A nanobody against a DUF4783 domain-containing protein from Algoriphagus

A phenylalanine lies on the strands of this Algoriphagus DUF4783 domain-containing protein, offering an aromatic ring amid polar and charged neighbors. The target sequence may represent a single domain of the protein. Nothing here comes from experiment: all structures and effects on binding are computed predictions.

Target: MIYLILAAFISLGNPVDEVKVESIDPIVEALDRGSSSELAQYFDSSIQLNLNGKQGSYSSSQAEQVLKEFFRQNPPNSFAVVYSSQKNSRVNSYVGNYQSINRLFKVFLKVNEKDNSIRLYSLEFVAG

Starting nanobody: EVQLVESGGGLVQAGGSLRLSCVASGINTARNNSAWYRQPPGNERDWVATIFIPFKFIADSVKGRFTVSRDNAKNTLYLQMNSLEPEDTATYYCWDMEGEIWGQGTLVTVSS

Predicted structure:
């Protein structure tokens, strides 16, 4: 018996005329799965990373590789946003808890809006 | 030139207080994320506190004892450290995220 999921994309309701990412849900989901490749879809052209004190400015592809290794060493059990803040009536800064098996990280992330989509340009993981 | 300069460190007895300052020059940090880290002797650099505008976050190990603030007119980040314990002994560094720059550090020694 094959349980293969029939991935029927049903375009019900409003057409996605604007695939306008006005929330960070996809970024949260990528962090929750520990998927650098999914997360990289939302990077700005460059992104500032701070991985527990090791920081730098990276191209999108460099950041994907650095984060791939970070997620391998620190696989997530869960990730959840716990605070957000607004600037000019737009939520652009977020704090989350990234629970790995051995360690809790606070995650600080910042997004901006480009072309009606949200782009991640700053991501920090700090232990404690 | 762009630099951050920490000050206010020194020797203090357990239970005492210190206020660290981080003065930025060559860069306006008023709208930047900023942080304090510390490196205990022989150990890795640990996160202490962050201003992630407009939020402030304090590491659990020092919550209730340390506070972080900024005076934008003076381009200065502060760390107020109260009820100091010997395990707070470390070199304290400030970090400006948008400037991508660390300070040189200021040594805090807490004696029992």
């Amino acid at each position: 018996m094959i349980y293969l999921i029939l991935a029927a994309f049903i375009s019900l309701g409003n057409p996605v005329d604007e695939v306008k990412v006005e929330s960070i849900d996809p970024i949260v989901e990528a962090l929750d799965r520990g998927s650098s490749s999914e997360l990289a879809q939302y990077f700005d052209s460059s992104i500032q990373l701070n991985l527990n004190g090791k920081q730098g400015s990276y191209s999108s592809s460099q950041a994907e590789q650095v984060l791939k290794e970070f997620f391998r060493q620190n696989p997530p059990n869960s990730f959840a946003v716990v605070y957000s803040s607004q600037k000019n009536s737009r939520v652009n800064s977020y704090v989350g808890n990234y629970q790995s098996i051995n360690r809790l990280f606070k995650v600080f992330l910042k997004v901006n809006e480009k072309d009606n989509s949200i782009r991640l340009y700053s991501l920090e993981f700090v232990a404690g | 030139e762009v630099q951050l300069v920490e000050s206010g460190g020194g020797l203090v007895q357990a239970g005492g207080s210190l206020r660290l300052s981080c003065v930025a020059s060559g860069i306006n940090t008023a709208r930047n994320n900023s942080a304090w880290y510390r490196q205990p002797p022989g150990n890795e650099r640990d996160w202490v506190a962050t201003i992630f505008i407009p939020f402030k976050f304090i590491a659990d190990s020092v919550k209730g004892r340390f506070t972080v603030s900024r005076d934008n007119a003076k381009n200065t980040l502060y760390l107020q450290m109260n009820s100091l314990e010997p395990e707070d002994t470390a070199t304290y560094y400030c970090w400006d995220m948008e400037g991508e720059i660390w300070g040189q550090g200021t040594l805090v020694t807490v004696s029992s």

Numbering runs sequentially along each chain and follows no antibody scheme. The phenylalanine is target F108, and the starting binder covers it with T50, F52 and F57 of CDR2. CDR3 meets a more polar area, formed by target Q48, Q55, K110 and E124. Each step makes a substitution in the best design so far and is compared with that design.

Step 1. F52→L replaces a CDR2 ring that rests on target S93, F108 and K110. The variant underperforms in silico and is set aside. It cannot be placed reliably on the target, so a need for the broad ring is only an inference.

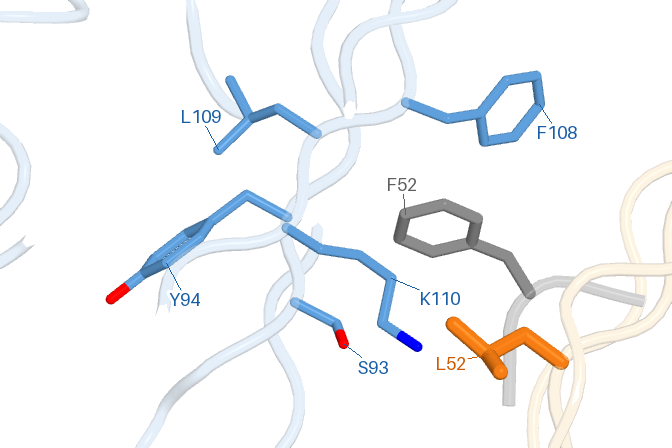
F52→L overlaid on the earlier pose, with the old side chain gray, the new one orange, and target residues including S93, F108 and K110 blue. In every panel, a dashed line is a polar contact in that particular model; the text follows the consensus of the predictions, so the two can differ.

Step 2. A59→V enlarges a CDR2 residue that only grazes G128, the last residue of the target chain. The calculation favors the substitution, and it is kept. Valine packs against G128, which apparently outweighs the loss of a backbone hydrogen bond between that glycine and binder D60.

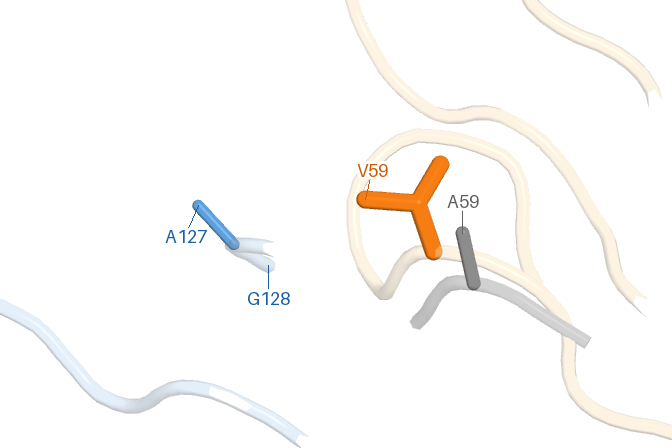
A59→V beside target A127 and G128.

Step 3. M97→S shortens a CDR3 side chain lying against target E124. This is predicted to be very harmful, and methionine stays. No dependable pose emerges, but a small polar serine probably leaves unfilled the space that methionine occupies.

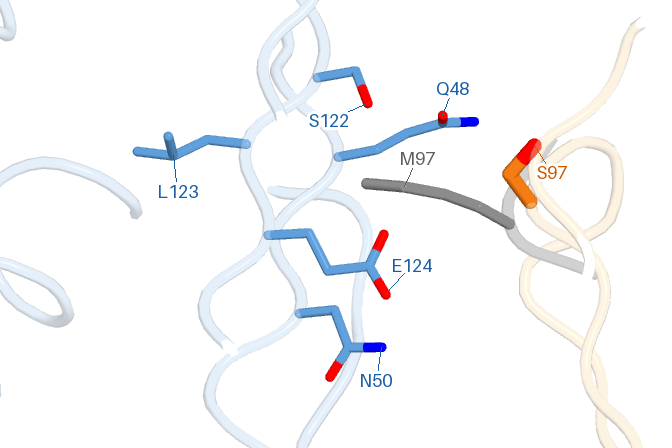
M97→S overlaid on the earlier pose, near target Q48, N50 and E124.

Step 4. F52→L is made in the design carrying V59, where the ring touches target V95 as well as S93, F108 and K110. The variant is strongly disfavored by the calculation and dropped. Its placement is again uncertain; branched leucine may be unable to cover the same surface as a flat ring.

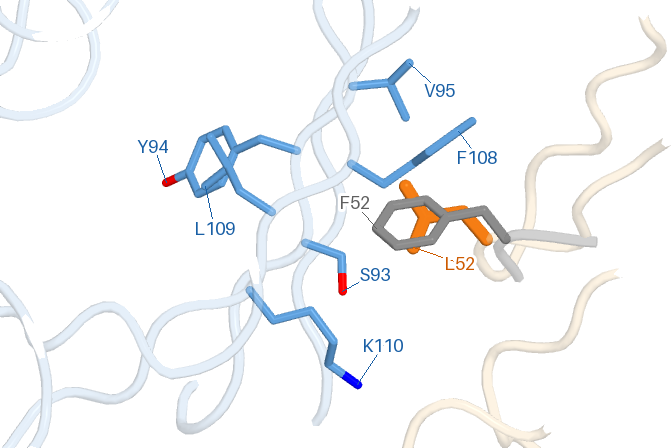
F52→L among target S93, V95, F108 and K110.

Step 5. T50→D puts a carboxylate where a CDR2 threonine leans on target F108. By the model, the variant is far less likely to bind, so threonine remains. The new contacts cannot be assigned, although burying a charge against a nonpolar ring is a plausible cost.

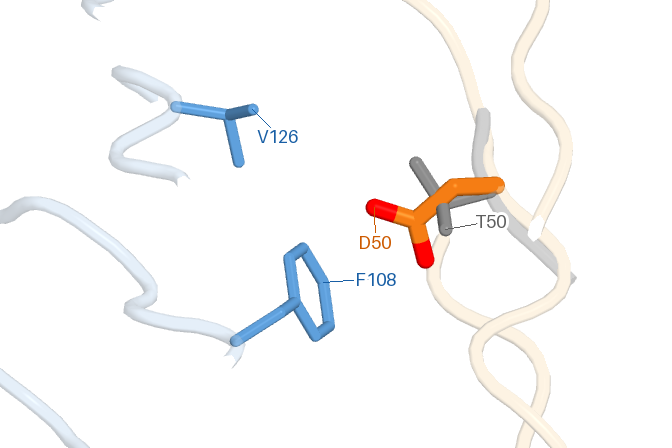
T50→D overlaid on the earlier pose, near target F108 and V126.

Step 6. P54→L exchanges a CDR2 proline that just brushes target S85. The substitution is computed to be highly unfavorable and is discarded. There is no trustworthy pose to examine. Proline restricts the backbone, so its role may be to shape the loop bearing the binder's aromatic residues.

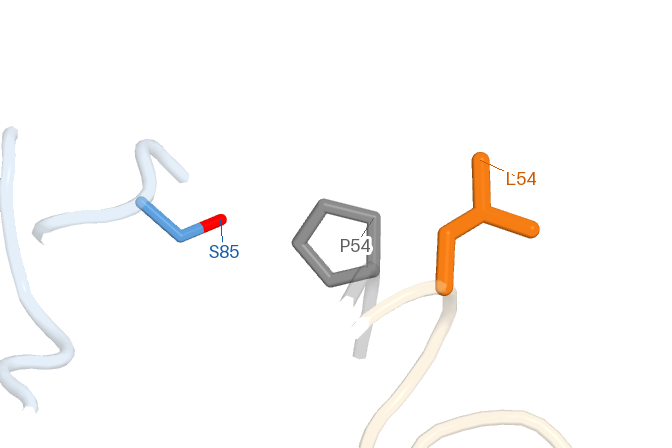
P54→L overlaid on the earlier pose, beside target S85.

Step 7. E100→Q turns an acid into an amide at a CDR3 position touching target Q48. In silico it outperforms the best design so far by a wide margin and is carried forward. Glutamine holds the Q48 contact and adds a hydrogen bond to target Q55. Removing a negative charge in the vicinity of target E124 may also help.

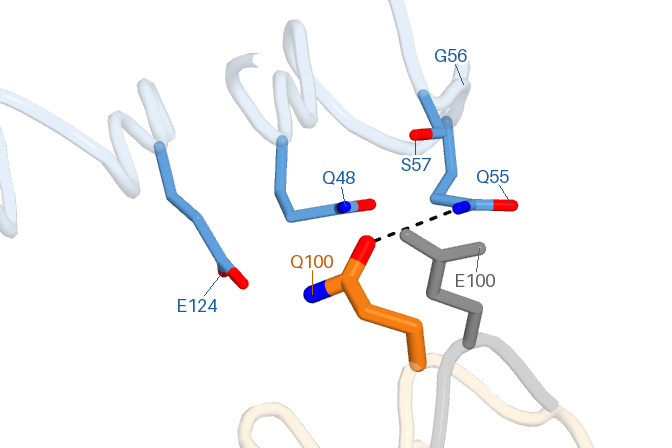
E100→Q with target Q48, Q55, G56 and E124.

Step 8. F57→K introduces a positive charge where a CDR2 ring spans target Y83, V95, K106 and F108. The calculation strongly disfavors it, and phenylalanine is retained. The pose is unresolved, but lysine presumably suits neither the hydrophobic patch nor the like charge of K106.

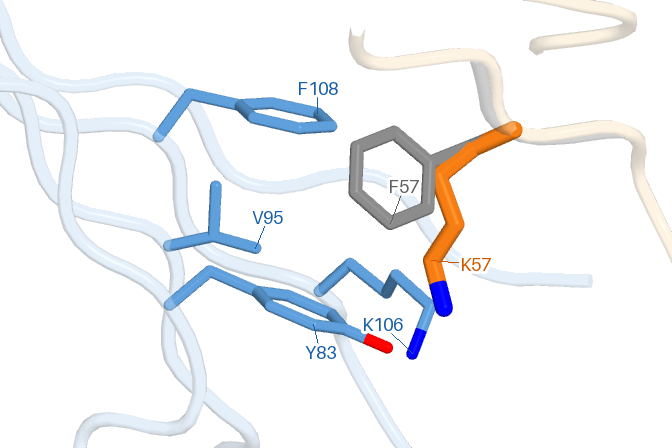
F57→K overlaid on the earlier pose, among target Y83, V95, K106 and F108.

Step 9. F55→L removes a CDR2 ring resting on target Y83. The substitution is predicted to be harmless but brings no gain, and it is not adopted. Leucine still meets Y83, which gains a contact with binder P54 and loses one with binder F57. A nonpolar side chain seems sufficient here, aromatic or not.

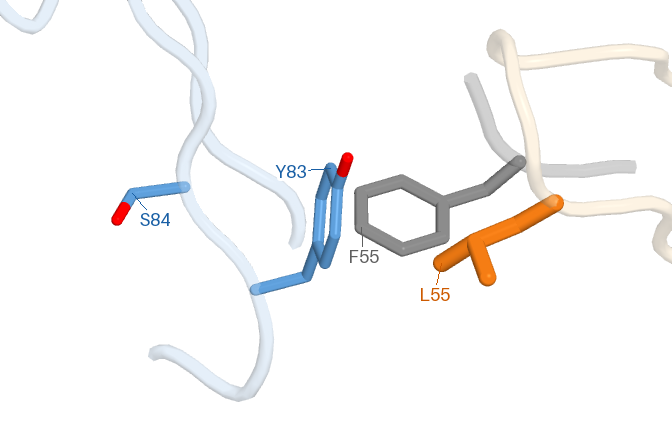
F55→L beside target Y83 and S84.

Step 10. Q100→N shortens the CDR3 amide that touches target Q48 and hydrogen-bonds to target Q55. The variant underperforms in silico, so glutamine stays. Asparagine preserves both interactions, while binder Y37 and W95 gain contacts with target E124. The contacts do not explain the decline.

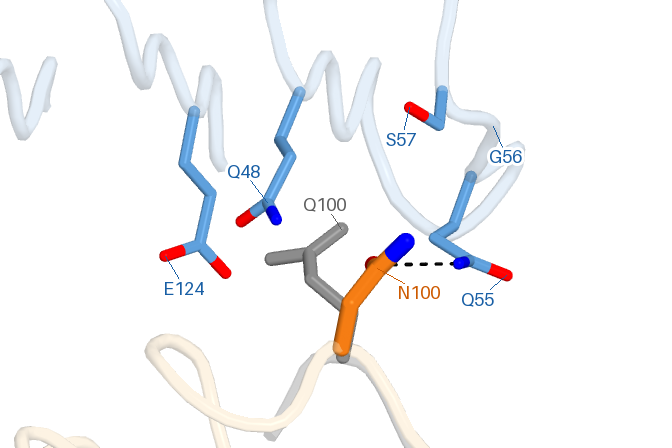
Q100→N with target Q48, Q55 and E124.

Step 11. N33→H places an imidazole ring at a CDR1 position that scarcely reaches target K110. It is predicted to be helpful and joins the design. Histidine packs against target F108 and E124 and hydrogen-bonds to the latter, as binder Y37 now does too. A polar ring probably suits this boundary between aromatic and acidic surface. Elsewhere, binder F55 reaches target S84 and binder M97 reaches target L49, while Y37 leaves target G53.

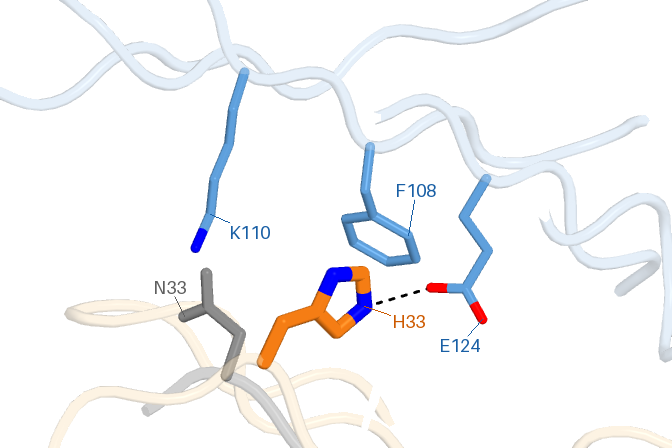
N33→H near target F108, K110 and E124.

Step 12. E98→D shortens a CDR3 residue that forms a salt bridge with target K110 and a backbone hydrogen bond to target Q48. The result is computed to be unfavorable, and glutamate remains. Aspartate keeps the salt bridge, and binder N32 gains a hydrogen bond to K110, but the bond to Q48 disappears. The longer acid may let the loop satisfy both partners.

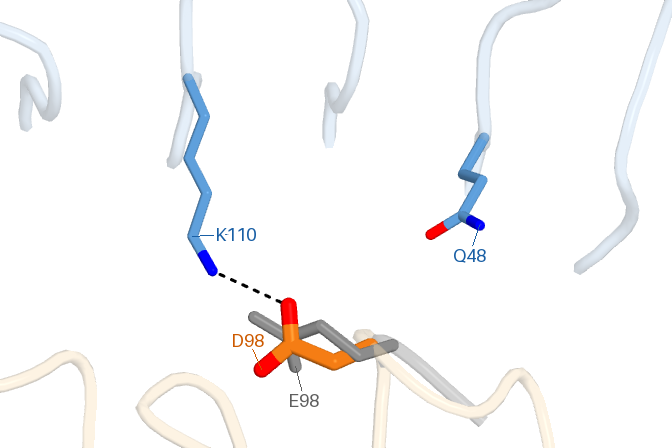
E98→D with target Q48 and K110.

Step 13. V59→A restores the original residue where the binder's valine packs against target G128. By the model, this variant is much less likely to bind, and valine is kept. Alanine hardly reaches G128, and binder M97 loses target L49 and N50. Binder W47 and D60 regain their interactions with G128, but these seem a poor exchange for valine's packing.

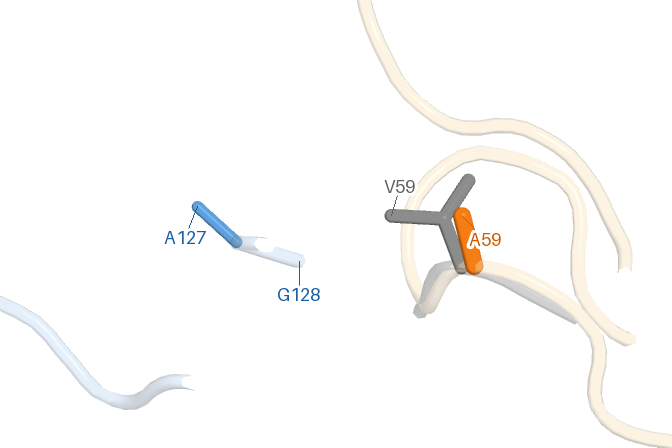
V59→A beside target A127 and G128.

Step 14. F55→Y adds a hydroxyl to the CDR2 ring now lying across target Y83, S84 and S85. The addition is predicted to be very harmful and is rejected. Tyrosine retains only Y83, and binder M97 loses target Q48 and L49, among other shifts. Since leucine is tolerated in step 9, the likely difficulty is the hydroxyl's extra length or polarity.

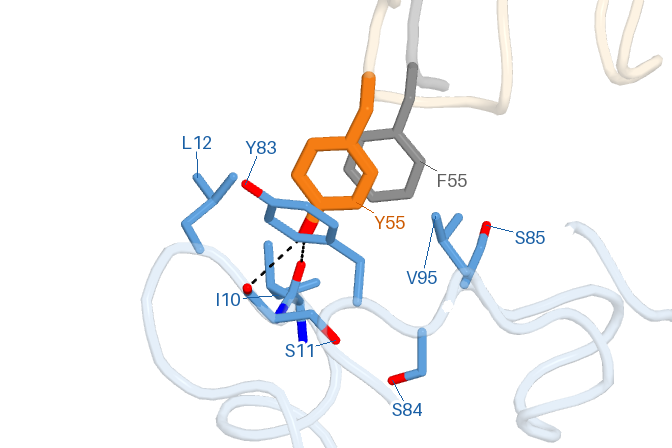
F55→Y with target Y83, S84, S85, V95 and the stretch from I10 to L12.

Step 15. F57→V puts a smaller hydrophobic residue in place of the CDR2 ring covering target Y83, V95, K106 and F108. It underperforms greatly in silico and is dropped. Valine reaches only K106 and F108, although binder F55 picks up V95. Taken with the lysine variant, this suggests that the position needs both bulk and nonpolar character.

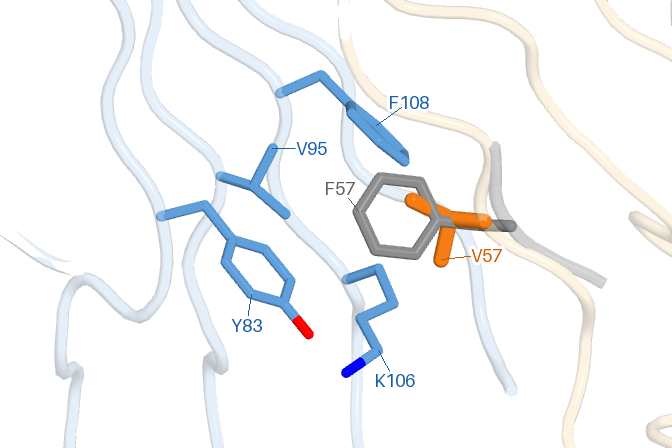
F57→V among target Y83, V95, K106 and F108.

Step 16. F52→L is made with binder H33 and Q100 in place, the ring still contacting target S93, V95, F108 and K110. The calculation disfavors it heavily, and phenylalanine stays. Leucine merely skims S93, V95 and F108 and misses K110, while binder H33 stops packing against target E124. This supports the inference that the ring's breadth matters.

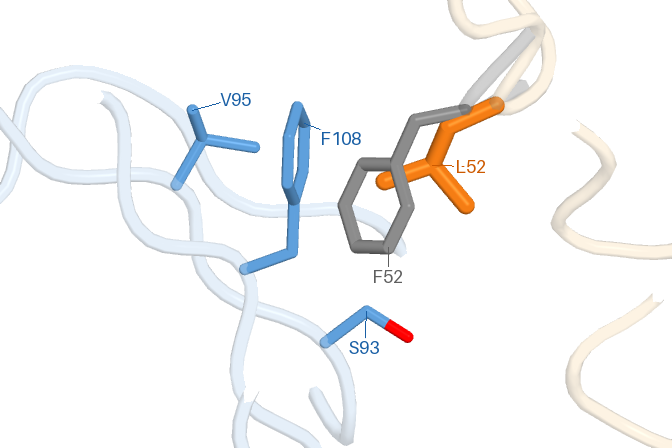
F52→L near target S93, V95 and F108, with the old binder overlaid on the new pose.

Step 17. M97→S trims the CDR3 methionine, which now lies along target Q48, L49 and N50. The substitution is computed to be unfavorable and is not kept. Serine and binder H33 each hydrogen-bond to target K110, but H33 gives up its packing on target F108 and E124. The new polar bonds apparently fail to repay the packing lost at both binder positions.

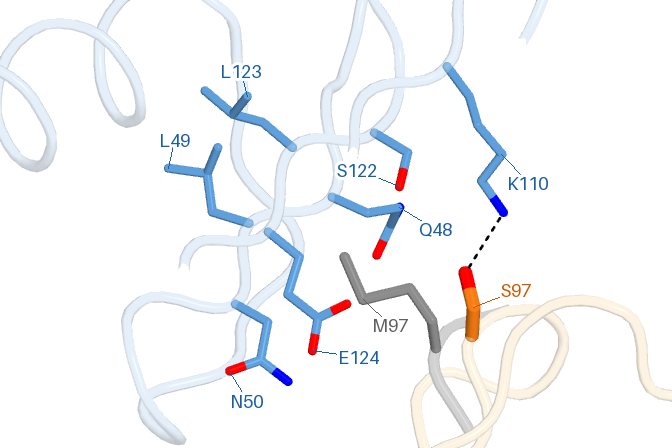
M97→S with target Q48, L49, N50, K110 and E124.

Step 18. I58→Y enlarges a CDR2 residue that has no persistent contact with the target. The model makes this variant far less likely to bind, so isoleucine remains. Tyrosine also finds no lasting partner, and binder M97 loses target N50. These contacts hardly account for so large an effect; a change in loop shape is possible.

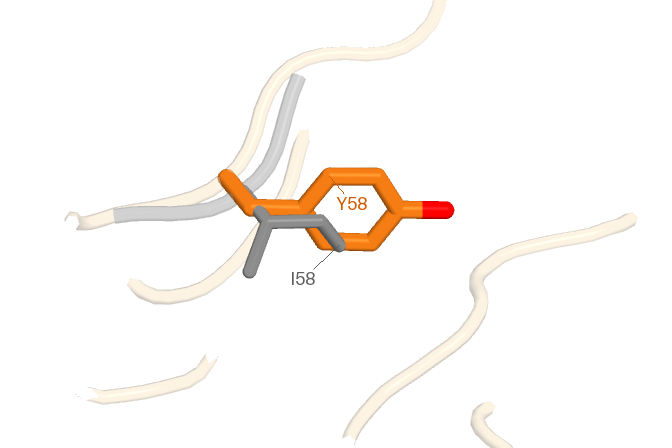
I58→Y, with no target residue close enough to be drawn.

The best design overall carries N33→H/A59→V/E100→Q. It far outperforms the starting nanobody in silico, and its interface is predicted with confidence.

Final nanobody: EVQLVESGGGLVQAGGSLRLSCVASGINTARNHSAWYRQPPGNERDWVATIFIPFKFIVDSVKGRFTVSRDNAKNTLYLQMNSLEPEDTATYYCWDMEGQIWGQGTLVTVSS

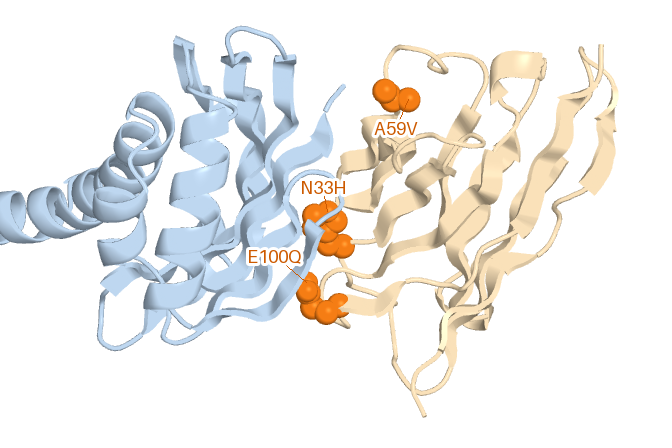
The whole final complex, with the target pale blue, the binder pale orange and the side chains of N33→H/A59→V/E100→Q as orange spheres.

For this target, the predictions favor broad nonpolar rings at binder positions 52 and 57, covering target F108 and V95, with an uncharged threonine beside them at 50. Binder position 55 accepts phenylalanine or leucine against target Y83, and valine at 59 reaches target G128 better than alanine does.

On the polar side, the predictions favor binder H33 bridging target F108 and E124, and a long methionine at 97 along target Q48 to N50. They also favor glutamate at binder position 98, paired with target K110, and neutral glutamine at 100, which in the final model hydrogen-bonds to the backbone of target G56. Binder Y37, W47, W95 and W102 also line the interface, but their preferences are untested.

The calculations argue against charge at binder positions 50 and 57, a hydroxyl on the ring at 55, and shorter side chains at 52, 57, 59, 97, 98 and 100. They also favor keeping binder P54 and I58, although these make little or no contact with the target.